Side-chain replacements in an antibody Fv against an Exiguobacterium glyoxalase-family protein

The target is the glyoxalase/bleomycin resistance protein/dioxygenase of Exiguobacterium.

Target sequence: MKQIHHLCIQTTDYTASKTFYEHLGFELVQESPDFHSRAFNSWLKLGDFYIELQTNKVDETLTSYTKHTAGPVHFALYVDDLQAEVARLEQLGIPFLPKHGGNIYFVVDGHLSKLKAPEGTIIELRDTWTIKE

Starting Fv, numbered sequentially along each chain: VH: EVQLQESGPSLVKPSQTLSLTCSVTGDSLGSDYLSWIRKFPGNKLEYMGYIEEDDDTDYHPSLKSRISITRDTSKNQHYLQLSSVTTEDTATYYCANLVKQYWGEGTLVTVSA VL: DIVLTQSPATLSVTPGDSVSLSCRASQSIGVFLHWYQQKSHESPRLLIKYTKQRLSGIPSRFSGSGSGTDFTLSINSVETEDFGMYFCQQRDQTPYTFGGGTKLEIK

Folding the sequences together gives this model.
């Protein structure tokens, strides 16, 4: 059996990124300062999924996210009460990427919302689990 | 304070193109997400479409063949064009940032021979 | 398209009365219904989003309820500044549509 274990995310603002993922319900389970030339390498958990959150190595420069880069575009979280979760995150001041003049919008057979993390990662929130085959 | 203001001709002849400008002023990102809404005689509202910061647009299906929403970020302006108008297009036209709830004052456009 | 039917078309009331405005959807829209107010010579103003979430600065005399196909905007103790048009809007599916409005007027 194979199972998705984690996503590795680099940031130049560790505290802002950590706080952002904690607001989404991730729990910090390990924090390693001064890890292999990085100021921090940490693990956050939500259900059976981990984020490995790390700063860049001290002698490396990260390039900014662009939506024209091939590869990962976003990852998604299922939420059973999307409007309540969006309302909560709005109150916390989380940046959204709205469409159709709103933070929640219809796509095919459900609703989506998209967030922008401090390091530039796009997080999709969705209220439908099943992708119709 | 963010302010939106519609401008353009108040009278347009049938078969012509209706063209409106929405000017955005203030210290906000109000020009990043702009929708157009119109109110017909008899108080019926219609969501016409929007443009977002990467110039992606979405239009009401009934208008899709006749509508164009564009912007000029250097002038902080958004534009509505509606081609082949008829008297059924007589309405008050609003531009709005529906995320932050900033609305223009609206401009009445009458389509009449 | 999802049709929203507002009733009554006109409500004539005296300041201090409490009123309920109805919005009915042609199919279930969950809780994805907004309420707007538009006074004479003003732009629309969002009062309530997602059925019952009152926006900041909206007086507590405004409240919303319902789900599915039947929705209500309630105004407890109408004030003189409340007279005008009230519209519901659904945002469950595109195209996002508005109801035909209820006029709240002085008796």

All structures and effects described here come from computation, not experiment.

In the first round, heavy-chain Ser35→His/Glu52→Gln is predicted to be harmless, with no net gain. In CDR-H1, the histidine hydrogen-bonds to the backbone of target Gly101, which serine only grazes. In CDR-H2, the neutral glutamine gives up a salt bridge to target Lys99. Gain and loss may cancel, and the starting design remains the template.

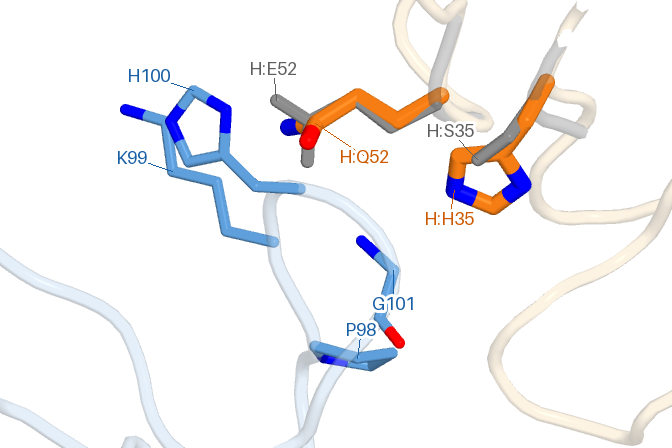
Heavy-chain Ser35→His/Glu52→Gln near target Lys99 and Gly101, with old side chains gray, new ones orange and target residues blue. Throughout, dashed lines are the polar contacts of just the one model drawn; the text follows the consensus of the predictions, so the two can differ.

With light-chain Phe32→Leu/Tyr50→Pro/Arg91→Tyr, the modelled interface deteriorates sharply. In the template, Phe32 of CDR-L1 rests against target His111, Tyr50 of CDR-L2 against target Gln83 and Ile104, and Arg91 of CDR-L3 hydrogen-bonds to the backbone of target His100. The variant cannot be placed reliably, and any of these changes could be responsible.

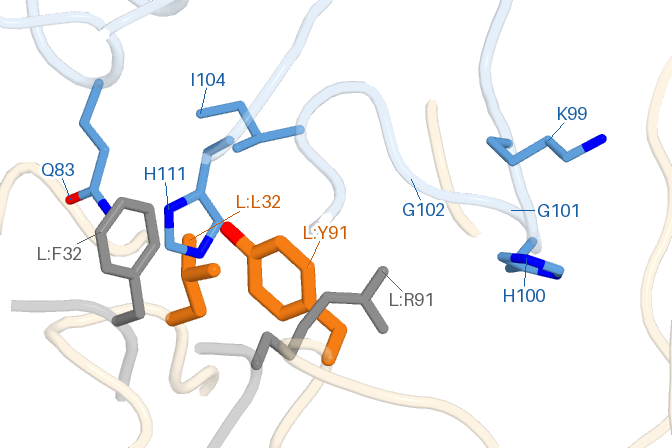
Light-chain Phe32→Leu/Arg91→Tyr near target His100, Ile104 and His111.

Heavy-chain Tyr33→Arg/Ser35→Asn with light-chain Phe32→Ile/Arg91→Ala is predicted to be severely damaging. The replacements remove the CDR-H1 ring that lies against target Pro98, the ring beside target His111 and the arginine that reaches the target backbone. No dependable model emerges to separate their effects.

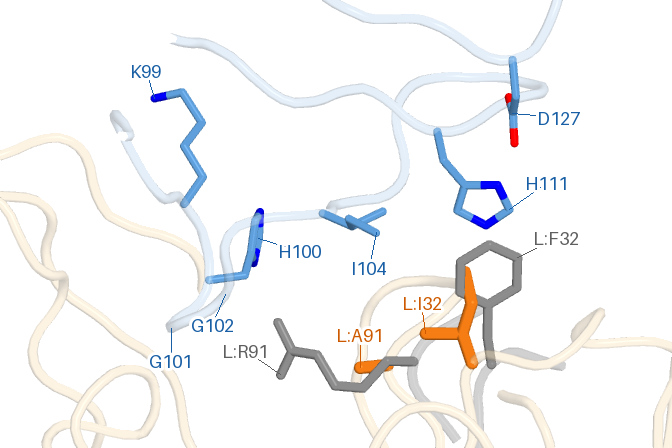
Light-chain Phe32→Ile/Arg91→Ala, laid onto the template's pose, near target His100, Ile104 and His111.

The next round, heavy-chain Tyr33→Leu/Asp58→Gln with light-chain Gln53→Thr/Gln93→Phe, is predicted to be very harmful. In the template, heavy-chain Asp58 of CDR-H2 hydrogen-bonds to target His100, light-chain Gln93 of CDR-L3 lies against target Phe106, and light-chain Gln53 is peripheral. Losing the carboxylate beside histidine is one plausible cause, but the variant's position is uncertain.

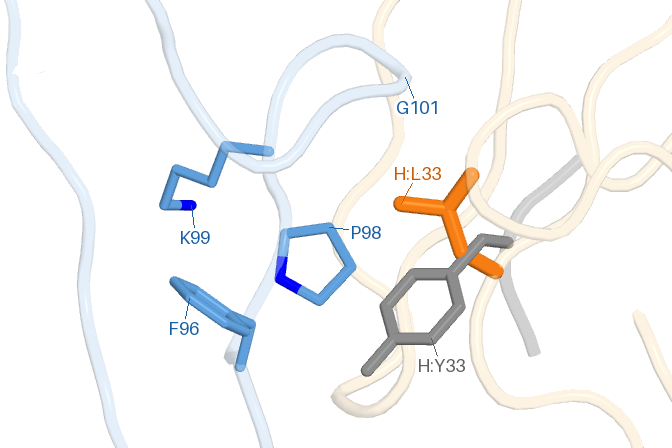
Heavy-chain Tyr33→Leu near target Pro98, Lys99 and Gly101.

The modelled interface deteriorates with heavy-chain Asp58→Asn and light-chain Tyr96→Asp. The asparagine still touches target His100 but forms no hydrogen bond to it. In CDR-L3, the tyrosine both flanks that histidine and bonds to the backbone of target Phe106, whereas the short aspartate hardly reaches the target. The histidine appears to benefit from close, shaped support.

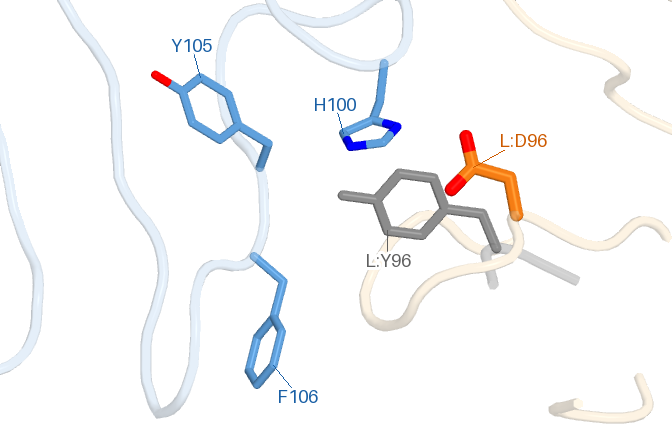
Light-chain Tyr96→Asp near target His100, Tyr105 and Phe106.

Heavy-chain Asp56→Lys with light-chain Gln93→Trp/Thr94→Tyr is predicted to be tolerated, without advantage, and the template is unchanged. Neither residue at heavy-chain 56, in CDR-H2, makes a lasting contact. The tryptophan takes over the contact with target Phe106, and the tyrosine settles against target His100. Light-chain Asp92 and Tyr96 each lose a hydrogen bond, however, which may offset the added aromatic surface.

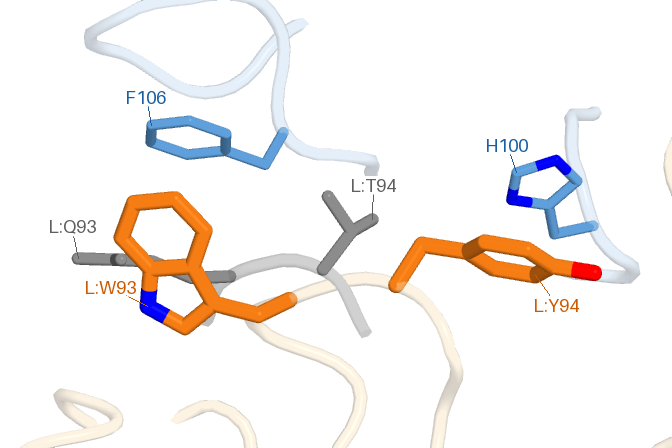
Light-chain Gln93→Trp/Thr94→Tyr near target His100 and Phe106.

Light-chain Phe32→Ser/Lys49→Leu/Tyr50→Met is predicted to be highly damaging. Framework Lys49 forms a salt bridge with Glu90 on a target helix, which leucine cannot do, and the rings facing target Gln83, Ile104 and His111 disappear as well. The model no longer settles convincingly on the target.

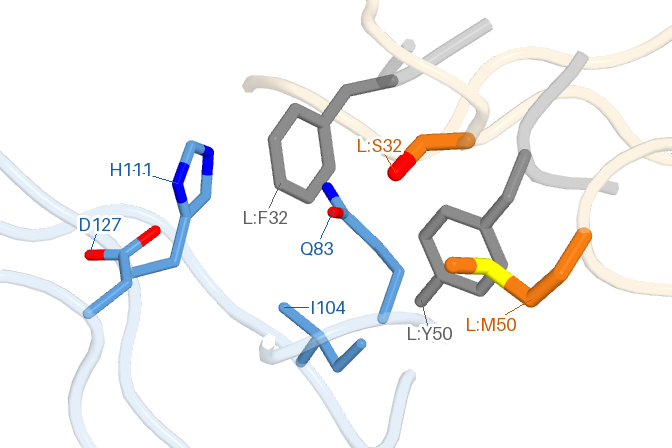
Light-chain Phe32→Ser/Tyr50→Met near target Gln83, Ile104 and His111.

The pair light-chain Lys49→Ala/Tyr96→Phe is predicted to be harmful. Alanine lacks the charge that pairs with target Glu90, and phenylalanine keeps the ring but lacks the hydroxyl available to the backbone of target Phe106. Either polar loss could matter, though the variant's geometry is unresolved.

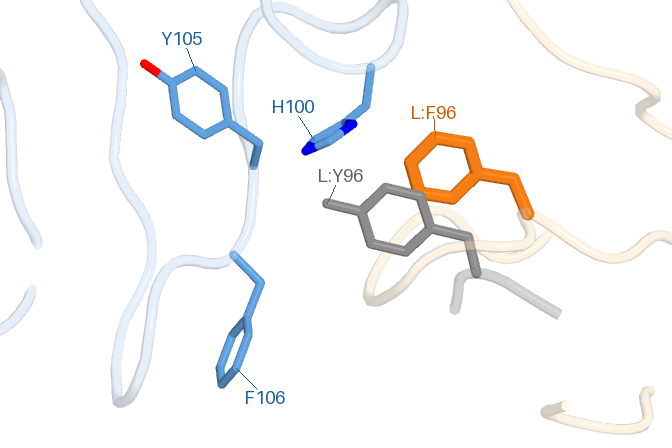
Light-chain Tyr96→Phe near target His100, Tyr105 and Phe106.

Heavy-chain Val99→Met with light-chain Tyr50→Leu makes the modelled interface deteriorate. The compact CDR-H3 valine fits against target Pro98 and Gly101, where a longer chain may be crowded. Leucine, for its part, lacks the flat face that tyrosine offers target Gln83 and Ile104. Without a trustworthy placement, both explanations remain inferences.

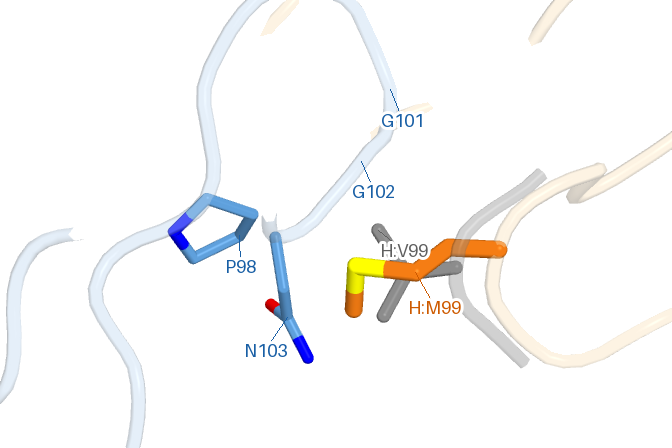
Heavy-chain Val99→Met near target Pro98, Gly101 and Asn103.

For heavy-chain Tyr50→Phe/Asp56→Tyr with light-chain Lys49→Thr, the predicted effect is damaging. Heavy-chain Tyr50, in CDR-H2, lies along target Lys99 and His100 and hydrogen-bonds to the latter's backbone, while heavy-chain Asp56 has no stable partner. The variant sheds both that tyrosine's hydroxyl and the charge facing target Glu90, and its arrangement on the target is unclear.

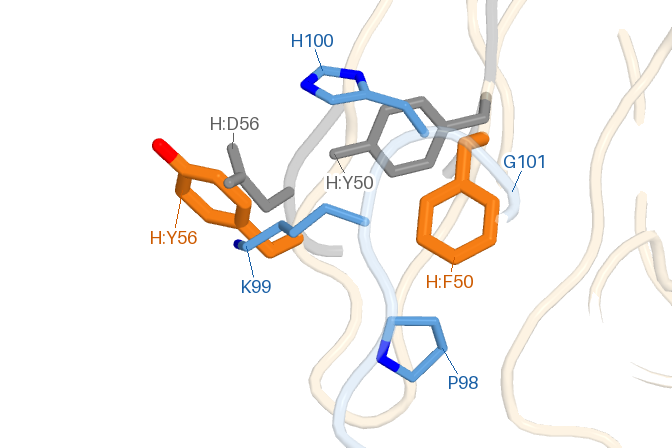
Heavy-chain Tyr50→Phe/Asp56→Tyr near target Lys99 and His100.

With heavy-chain Tyr33→Asn/Leu34→Ile, both in CDR-H1, the modelled interface improves. The asparagine only brushes target Pro98, and neither residue at position 34 holds a target contact. Elsewhere, heavy-chain Glu52 moves against target Lys99 and light-chain Phe32 against target Ile104. The direct contacts do not explain the gain, although a small repositioning might. This variant becomes the template.

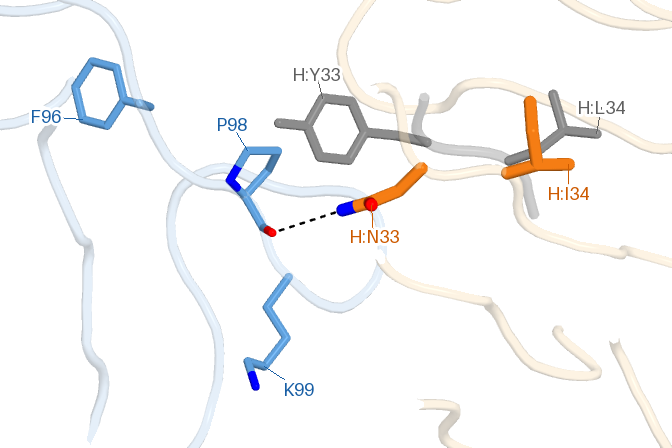
Heavy-chain Tyr33→Asn/Leu34→Ile near target Phe96, Pro98 and Lys99.

Heavy-chain Ser35→Asp/Asp56→Glu with light-chain Phe32→Tyr/Gln93→Arg is predicted to be advantageous. The aspartate hydrogen-bonds to the backbone of target Gly101, and the glutamate, one methylene longer than its predecessor, reaches target Lys67 to form a salt bridge. The tyrosine preserves the ring against target Ile104 and His111 and adds a hydrogen bond to target Gln83, while the arginine maintains contact with target Phe106. The credit cannot be divided, and all four replacements enter the template.

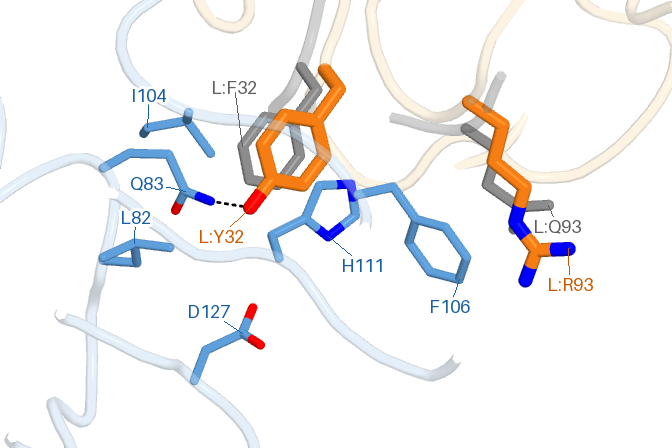
Light-chain Phe32→Tyr/Gln93→Arg near target Gln83, Ile104, Phe106 and His111.

Heavy-chain Asn33→Tyr with light-chain Val31→Thr/Asp92→Tyr is predicted to be helpful. The restored heavy-chain tyrosine covers target Pro98 and now also hydrogen-bonds to the backbone of target His100 and Gly101, so its value may depend on its neighbours. In CDR-L1, threonine adds a hydroxyl to a valine-like shape and bonds to target Gln83, as light-chain Tyr32 ceases to do so. The new CDR-L3 tyrosine trades a side-chain hydrogen bond to target His111 for ring contact, keeping the bond from its own backbone. All three are carried forward.

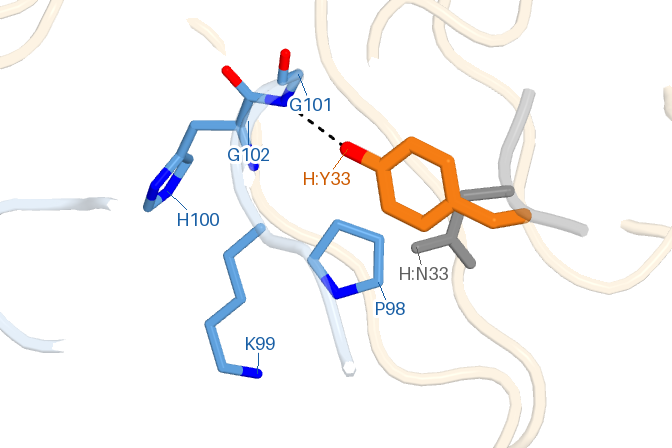
Heavy-chain Asn33→Tyr near target Pro98, His100 and Gly101.

On this template, the modelled interface deteriorates with light-chain Tyr32→Phe/Arg91→Gly. Phenylalanine keeps the tyrosine's contacts with target Gln83, Ile104 and His111, but glycine forfeits the arginine's hydrogen bonds to the backbone of target His100 and Ile104. The missing arginine is therefore the likelier cause.

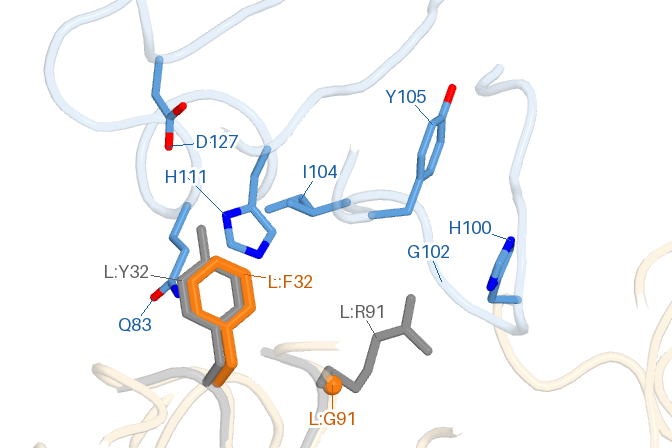
Light-chain Tyr32→Phe/Arg91→Gly near target Gln83, His100, Ile104 and His111.

Light-chain Tyr32→Val/Tyr50→Met is predicted to be strongly harmful. Both template rings lie against target Gln83 and Ile104, and without them no credible complex is obtained. Since every variant lacking either ring fares poorly, this patch probably needs broad, rigid surfaces, although neither position is tested alone.

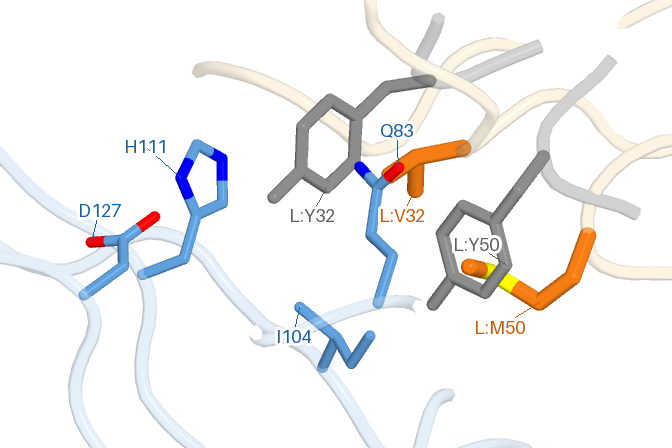
Light-chain Tyr32→Val/Tyr50→Met near target Gln83, Ile104 and His111.

The best design overall carries heavy-chain Leu34→Ile/Ser35→Asp/Asp56→Glu and light-chain Val31→Thr/Phe32→Tyr/Asp92→Tyr/Gln93→Arg. Its interface is confidently modelled and is predicted to be far better than the starting one.

Final Fv: VH: EVQLQESGPSLVKPSQTLSLTCSVTGDSLGSDYIDWIRKFPGNKLEYMGYIEEDDETDYHPSLKSRISITRDTSKNQHYLQLSSVTTEDTATYYCANLVKQYWGEGTLVTVSA VL: DIVLTQSPATLSVTPGDSVSLSCRASQSIGTYLHWYQQKSHESPRLLIKYTKQRLSGIPSRFSGSGSGTDFTLSINSVETEDFGMYFCQQRYRTPYTFGGGTKLEIK

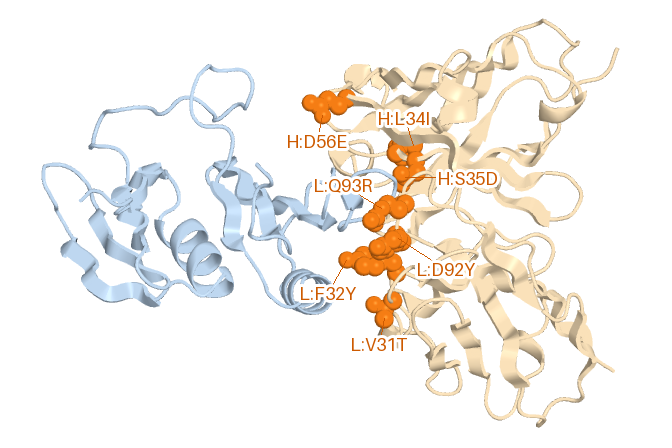
The final complex, with the target pale blue, the Fv pale orange and side chains that differ from the start as orange spheres.

The predictions favor a binder that encloses the target loop from Pro98 to Ile104 and satisfies its backbone. Heavy-chain Tyr33, Asp35 and Tyr47 and light-chain Arg91 supply those hydrogen bonds, with compact heavy-chain Leu98 and Val99 alongside. Target His100 is best met by heavy-chain Asp58 and by tyrosines at heavy-chain 50 and light-chain 96. The patch of target Gln83, Ile104 and His111 favors aromatic rings at light-chain 32, 50 and 92, with a hydroxyl at light-chain 31. Around the rim, acidic heavy-chain residues 52, 53, 54 and 56 complement target Lys67, Lys99 and Lys116, and light-chain Lys49 complements target Glu90.

Light-chain 93 accepts varied side chains, and extra aromatic bulk there and at 94 brings no evident gain. Although the evidence comes from combined replacements, the predictions argue against non-aromatic residues at light-chain 32 and 50, and against giving up light-chain Lys49, Arg91 or Tyr96 or heavy-chain Asp58.